Client: The target is a peptidase A2 domain-containing protein from a Chloroflexota bacterium: MGRPRVRVAVRLPSLGEETIVDFVVDTGADRTLIHGRDRSRFASEAVRTGSGLAARARVSGISGTPAPYAVEDAEYIFEEDDGALWSLAGDVHVALDVAAPGVPSLLGRDVLDRVLFCISAEEITLEW

The starting nanobody, numbered sequentially along its chain, is: QVQLQESGGGLVQAGGSLRLSCAASGGTLSNYPVGWFRQAPGKEREFVAASSWAGALRYYADSVRGRFTISRDNAKNTVYLEMNSLKPEDTAVYYCAANPRLEGPYRNPENYDFWGQGTQVTVSS

Computed backbone of the complex, before any changes:
């Protein structure tokens, strides 16, 4: 009924930060993206403002115009329906443009392809 | 390299409470997911509880849900397991474990690289 959403804890190990992100599941997105509203949930000002982030990329968003993103090492922690936890490591693209329109955070194929494989092996179910 | 030391075990009557501590040295626990496991004589080590780095997510075995609480005190570099409404079936050696690069199920002890030496909990009826 709406777009599938999943709550995932995301940790940025180089910054020692963790927060829960309410991702839209987007099988059409190549990369997992954190956008401003979810970025503002991190405790450190460096993450909230983007000033302490380690790397940058440019990503064409919904508008088609490339926008700047930091690329951070990330750990994704998933909660199954029964409360079981499991995790995987990867990276995440964190939006640097604080003036960007209200675009939701997206869980893209870079994570989804690994999650679906692990889910089949472990009988993990994503809620959406 | 992180070293873990459990404390707080002991003998307690059924229905009683204990708080176990897992103190770390040589590393910062806020960088580690932490799990608590237990092992009774002649049994396999079983999962008790786990916490993500900042405690945003916590997971409990069904047998302890509602009775046990995992928590963190980063200022003391320590993780706790509060155990309430203890039963004789909770009698075991309790271990804390950590892995800064944990991938896979948190309930699987093979996913944890660093282990404490254990603390005995004995619940009498």
């Amino acid at each position: 009924m709406g777009r599938p959403r999943v709550r995932v804890a995301v940790r940025l190990p180089s910054l020692g930060e963790e927060t829960i992100v309410d991702f839209v599941v987007d099988t059409g997105a190549d990369r997992t993206l954190i956008h401003g509203r979810d970025r503002s949930r991190f405790a450190s000002e460096a993450v909230r403002t983007g000033s302490g982030l380690a790397a940058r990329a440019r990503v064409s968003g919904i508008s088609g115009t490339p926008a700047p993103y930091a690329v951070e090492d990330a750990e994704y922690i998933f909660e199954e329906d029964d409360g079981a936890l499991w995790s995987l490591a990867g990276d995440v693209h964190v939006a640097l443009d604080v003036a960007a329109p209200g675009v939701p955070s997206l869980l893209g194929r870079d994570v989804l392809d690994r999650v679906l494989f692990c889910i089949s092996a472990e009988e993990i179910t994503l809620e959406w | 390299q992180v070293q873990l030391q459990e404390s707080g075990g002991g003998l307690v009557q059924a229905g009683g409470s204990l708080r176990l501590s897992c103190a770390a040295s040589g590393g910062t626990l806020s960088n580690y997911p932490v799990g608590w496991f237990r092992q009774a004589p002649g049994k396999e080590r079983e999962f008790v509880a786990a916490s993500s780095w900042a405690g945003a997510l916590r997971y409990y075995a069904d047998s302890v849900r509602g009775r046990f609480t995992i928590s963190r005190d980063n200022a003391k570099n320590t993780v706790y397991l509060e155990m309430n409404s203890l039963k004789p079936e909770d009698t075991a050696v309790y271990y804390c474990a950590a892995n800064p690069r944990l991938e896979g199920p948190y309930r699987n002890p093979e996913n944890y690289d660093f282990w404490g030496q254990g603390t005995q909990v004995t619940v009498s009826s």

Where does it sit?

Consultant: Mainly on the target's strands. The binder's CDR1 meets target Arg11, CDR2 surrounds Glu18 and reaches Ile77 and Leu85, and CDR3 pairs with the backbone at Leu85 and Ser87. All structures and binding effects here are computed, not measured.

Client: What does S52R/P100M do to the binder?

Consultant: Computed binding goes down sharply, and no reliable pose emerges. In CDR2, Ser52 hydrogen-bonds to target Glu18, while CDR3's Pro100 only grazes Glu75. Arginine may be too long here despite its complementary charge, but either replacement could be responsible.

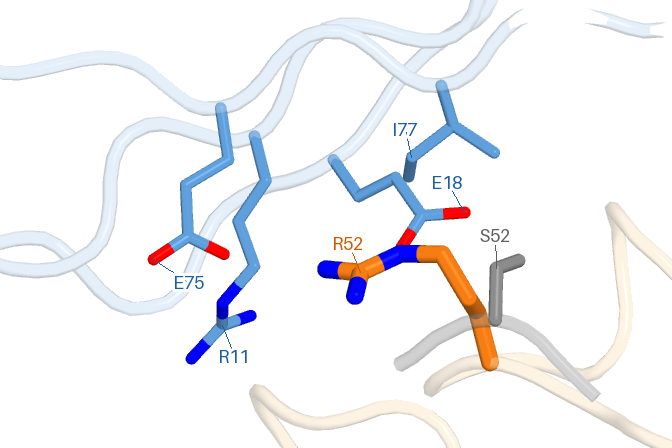
S52R is overlaid on the earlier pose near target Arg11, Glu18, Glu75 and Ile77, with the old side chain gray, the new orange and target residues blue. In every panel, a dashed line is a polar contact in that particular model; the text counts only contacts that most of the models share.

Client: And S52T/W53G/A54L/L57I, all in CDR2?

Consultant: It is superior by the score and becomes the best design so far. Thr52 keeps the hydrogen bond to target Glu18 and packs against Ile77, which Ile57 no longer touches. Gly53 gives up tryptophan's packing but retains the backbone bond to Glu18, and Leu54 reaches Glu17. Binder Pro33 also meets target Arg11. Redistributing bulk may improve the fit, though no single replacement can take credit.

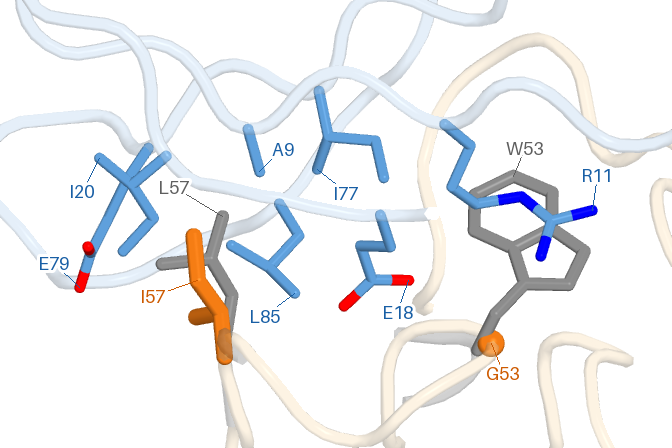
L57I and W53G are shown near target Ala9, Arg11, Glu18, Ile77 and Leu85.

Client: Building on that, what about L54V?

Consultant: It is predicted to be tolerated, with essentially no change, so Leu54 stays. Valine preserves both the packing on target Glu17 and Glu18 and the backbone bond, suggesting that leucine's extra length is dispensable.

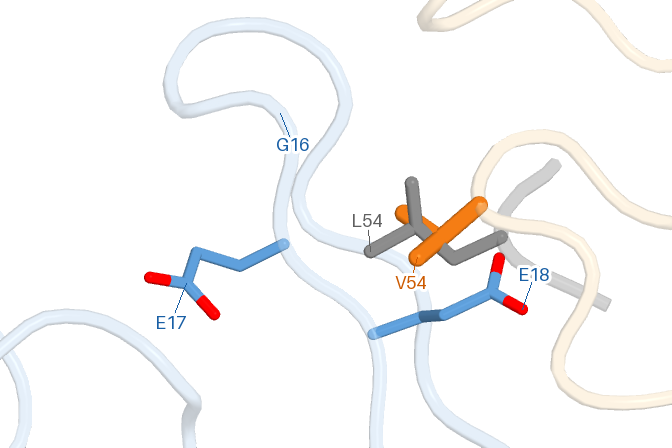
L54V is shown beside target Gly16, Glu17 and Glu18.

Client: How does Y106L fare in CDR3?

Consultant: It is predicted to be very damaging, leaving no trustworthy pose. Tyr106 packs against target Ile77 and Leu85 and pairs with Leu85's backbone. Leucine could make that same backbone bond, so the loss probably lies in the side chain.

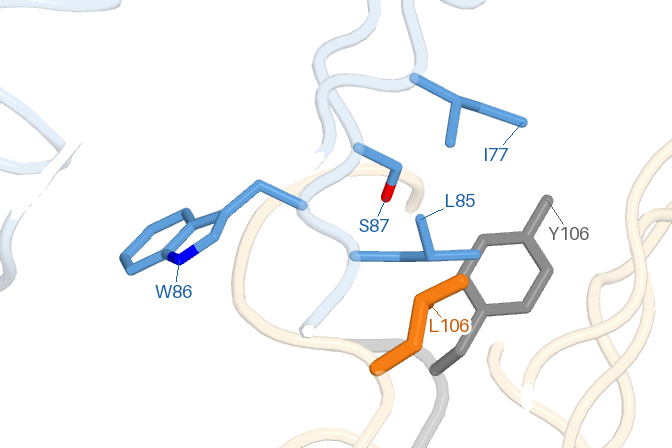
Y106L is shown near target Ile77, Leu85, Trp86 and Ser87.

Client: What about P33D/T52V/I57T/Y106F?

Consultant: This design is far inferior by the score and cannot be placed reliably. Valine lacks the hydroxyl that Thr52 offers target Glu18, threonine adds polarity against Ala9 and Leu85, and aspartate replaces Pro33 beside Arg11. With so much changed, phenylalanine at 106 cannot be judged separately.

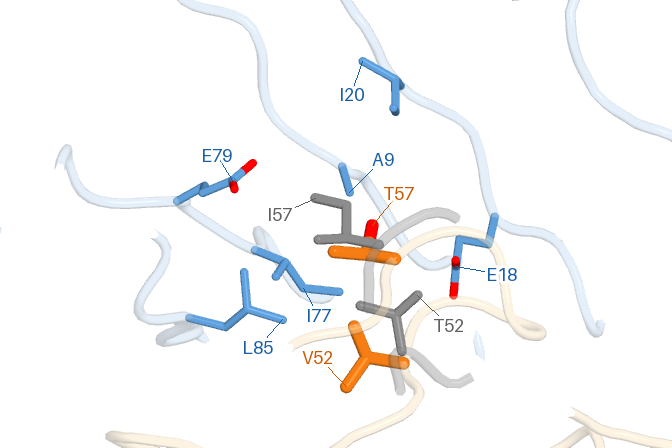
I57T and T52V are overlaid on the earlier pose near target Ala9, Glu18, Ile77 and Leu85.

Client: And A56V in CDR2?

Consultant: Computed binding goes up, making this the best design so far. Val56 keeps alanine's backbone bond and packing with target Glu18 and adds Ile20, plausibly a good hydrophobic match for its extra methyl groups. In the binder's CDR3, Arg101 also gains packing on target Pro13, and Leu102 a backbone bond to Glu75.

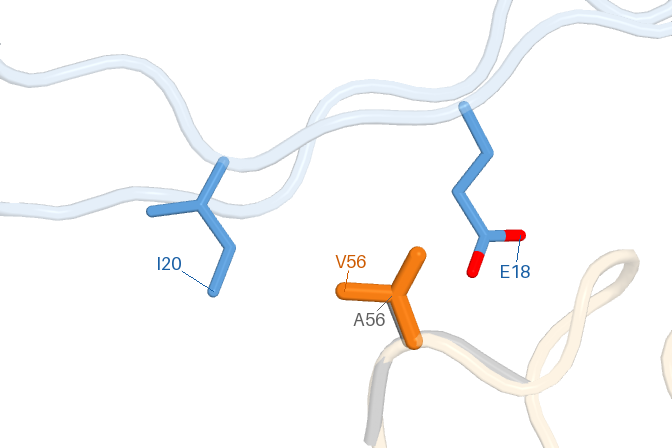
A56V is shown beside target Glu18 and Ile20.

Client: What happens with G55Q/Y59L/R101N/L102D?

Consultant: The combination is predicted to be severely damaging, and its placement is uncertain. Binder Gly55 scarcely meets the target, but Tyr59 covers target Gly83 through Leu85, and Arg101 forms a salt bridge with Asp73. Removing that positive charge while putting Asp102 near target Glu75 could be unfavorable, though the effects cannot be separated.

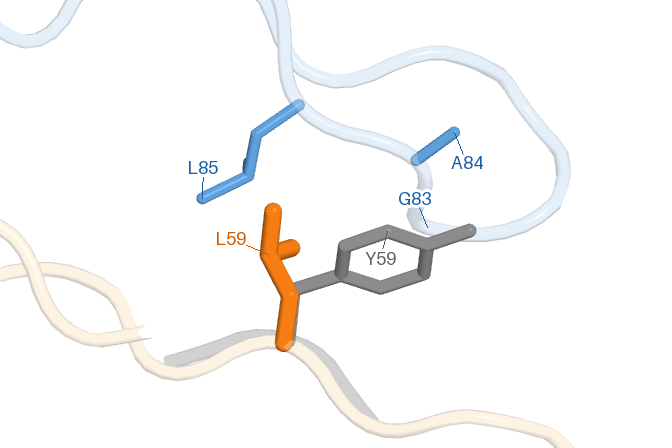
Y59L is overlaid on the earlier pose beside target Gly83, Ala84 and Leu85.

Client: How about Y106I?

Consultant: Computed binding goes down steeply, without a dependable pose. Isoleucine suits strands and is hydrophobic, yet like leucine it may be unable to reproduce tyrosine's flat ring against target Leu85.

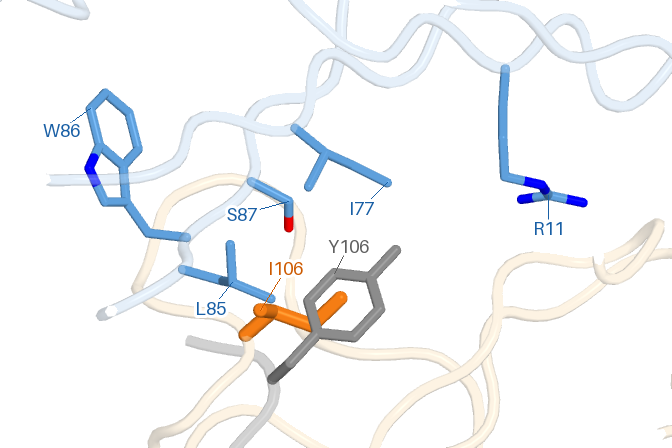
Y106I is shown near target Arg11, Ile77, Leu85 and Trp86.

Client: And G55F/Y106R?

Consultant: It is much inferior by the score, with no credible pose. Arginine puts a charge where tyrosine lies against target Leu85. Phenylalanine could also strain CDR2, since glycine allows backbone angles that other residues resist.

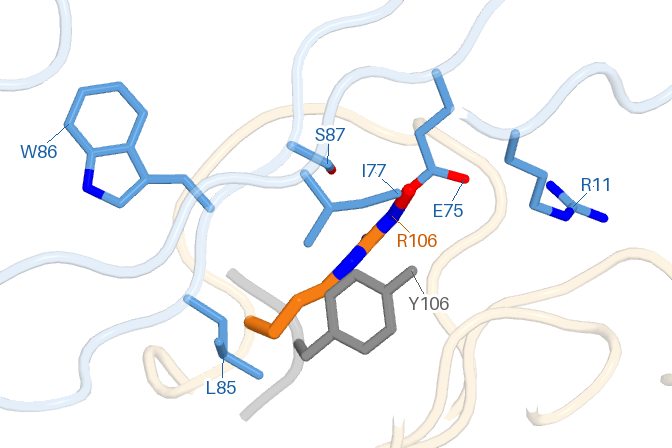
Y106R is shown near target Arg11, Glu75, Ile77 and Leu85.

Client: What does L102Y/Y106K do?

Consultant: It is predicted to be highly damaging, and the complex is not reliably modelled. Lysine removes the ring beside target Leu85, while Tyr102 adds bulk where the binder's backbone bonds to Glu75 and Ser87. Either might disturb CDR3.

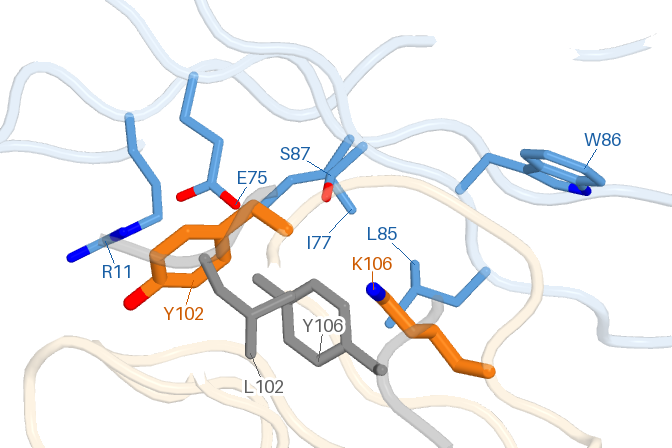
Y106K and L102Y are shown near target Glu75, Ile77, Leu85 and Ser87.

Client: What about G53W/V56S?

Consultant: Computed binding goes down a long way, and no clear pose forms. Tryptophan returns to a position whose backbone bonds to target Glu18, and serine removes Val56's hydrophobic surface beside Ile20. This pair alone cannot show which matters.

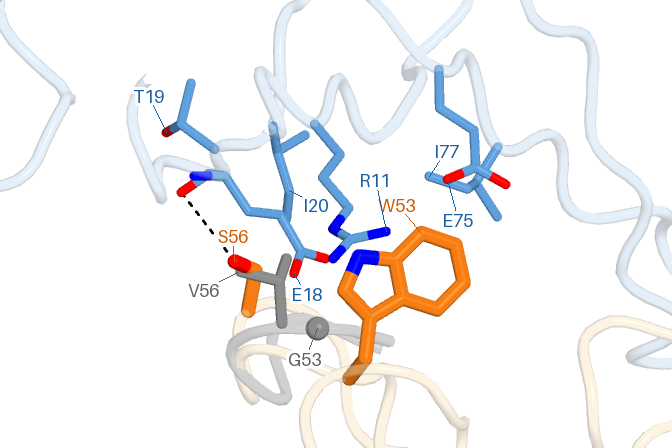
G53W and V56S are shown near target Arg11, Glu18 and Ile20.

Client: And G53W by itself?

Consultant: That too is predicted to be very damaging, again without a reliable pose. Yet the starting design accommodates Trp53 against target Arg11, Glu18 and Glu75. The neighboring replacements since then may leave it less room.

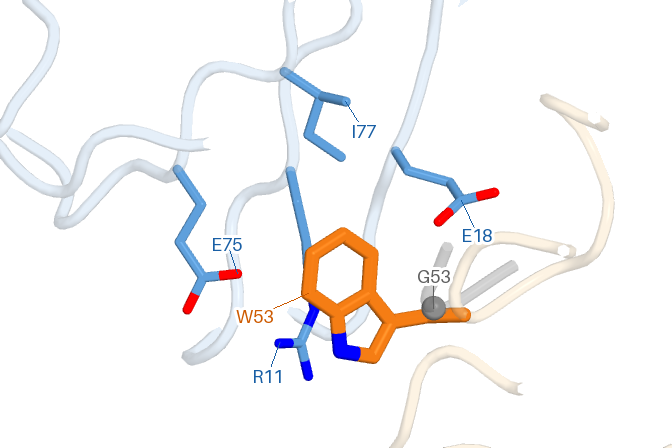
G53W is shown near target Arg11, Glu18, Glu75 and Ile77.

Client: How does L102Y do alone?

Consultant: It is far inferior by the score, with no convincing placement. Leu102 bonds to target Glu75 and Ser87 through its backbone, so the contacts do not directly explain this. The larger ring may displace the loop.

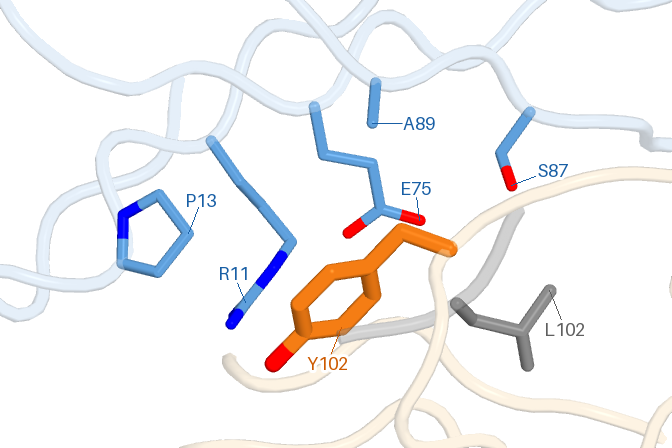
L102Y is shown near target Pro13, Glu75, Ser87 and Ala89.

Client: What about G53Y/L54A/V56S/I57L?

Consultant: Computed binding goes down, though less drastically. Tyr53 packs on target Arg11 and Gly16 through Glu18, Ser56 adds a hydrogen bond to Glu18, and Leu57 reaches Ile20 and Glu79. However, Ala54 loses Glu17, and binder Asn31, Pro33 and Arg101 lose packing on target Gly16, Arg11 and Pro13, respectively. The CDR2 gains may come at the other loops' expense.

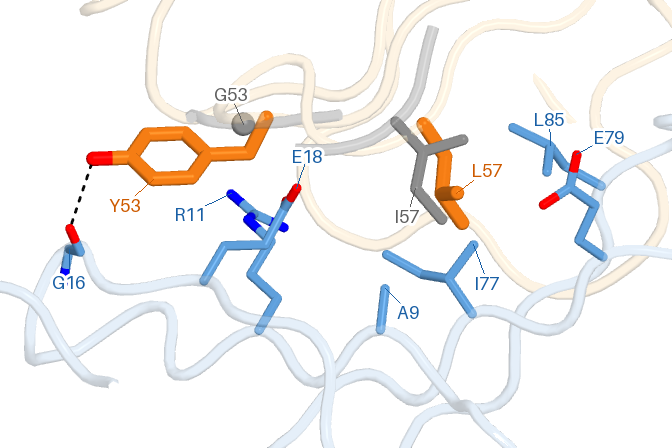
I57L and G53Y are shown near target Ala9, Arg11, Glu18, Glu79 and Leu85.

Client: And Y59S/P100A?

Consultant: The pair is predicted to be advantageous and gives the best design so far. Ser59 trades tyrosine's packing on target Gly83 and Ala84 for a hydrogen bond to Gly83's backbone, still touching Leu85. Ala100 keeps the backbone bond to target Arg11. Binder Arg107 now packs on Ala84, and framework Arg65 bonds to the backbone of target Asp82. The smaller serine may let them approach, but Ala100 could contribute too.

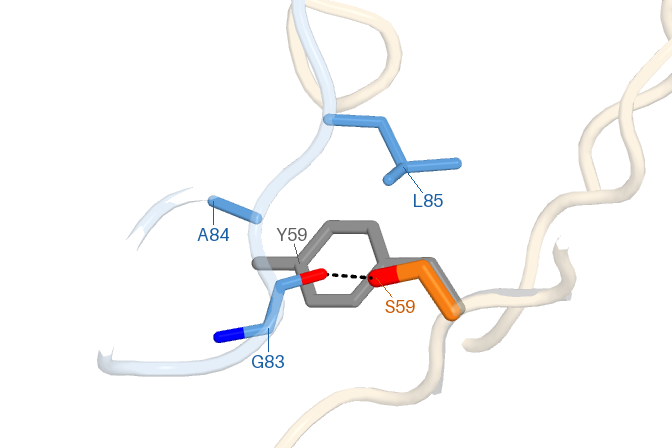
Y59S is shown beside target Gly83, Ala84 and Leu85.

Client: What does N31G/L102M do?

Consultant: It is markedly inferior by the score. In CDR1, Gly31 keeps the backbone bond to target Arg11 but loses packing on Gly16. Met102 packs against Glu75 but loses its backbone bond there. Although binder Tyr106 gains a bond to Glu75, Arg101 loses target Pro13 and Ser14, and Glu103 its packing on Ala89. CDR3 seems to shift, and either replacement could be the cause.

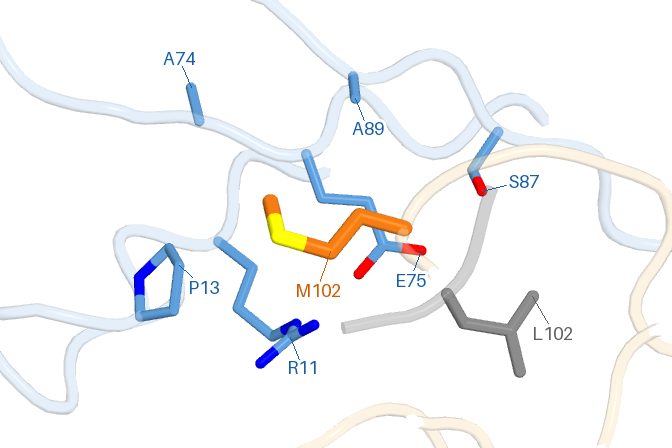
L102M is shown near target Pro13, Glu75, Ser87 and Ala89.

Client: Which design is best overall?

Consultant: The one carrying S52T/W53G/A54L/A56V/L57I/Y59S/P100A. It has a confidently modelled interface, and its predicted binding is far above that of the start: QVQLQESGGGLVQAGGSLRLSCAASGGTLSNYPVGWFRQAPGKEREFVAASTGLGVIRSYADSVRGRFTISRDNAKNTVYLEMNSLKPEDTAVYYCAANARLEGPYRNPENYDFWGQGTQVTVSS

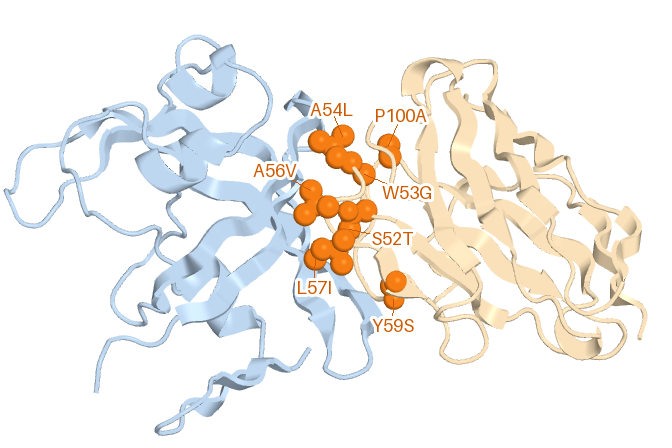
The final complex is shown with the target pale blue, the binder pale orange and side chains differing from the start as orange spheres.

Client: So what does this target want from a binder?

Consultant: The predictions favor backbone hydrogen bonds to its exposed strands, supported by well-fitted side chains. Around target Glu18, they favor a small hydroxyl-bearing residue at binder position 52, glycine at 53 in this version of the loop, and leucine or valine at 54. Val56 supplies hydrophobic contact with target Ile20, and Ile57 with Ala9 and Leu85. Ser59, introduced together with Ala100, suits the backbone at target Gly83.

In CDR3, they favor keeping Tyr106 against target Leu85, with Leu102 and Gly104 bonding to Ser87. Binder Arg101 and Glu103 complement the charges of target Asp73 and Arg114, while CDR1's Asn31 and Pro33 hold Arg11.

They argue against aliphatic replacements at 106, tyrosine at 102 and tryptophan at 53 in the remodelled CDR2. Charges at 106 also fare poorly, although they appear only in combinations. Extra contacts in one loop deserve caution when the other loops lose theirs.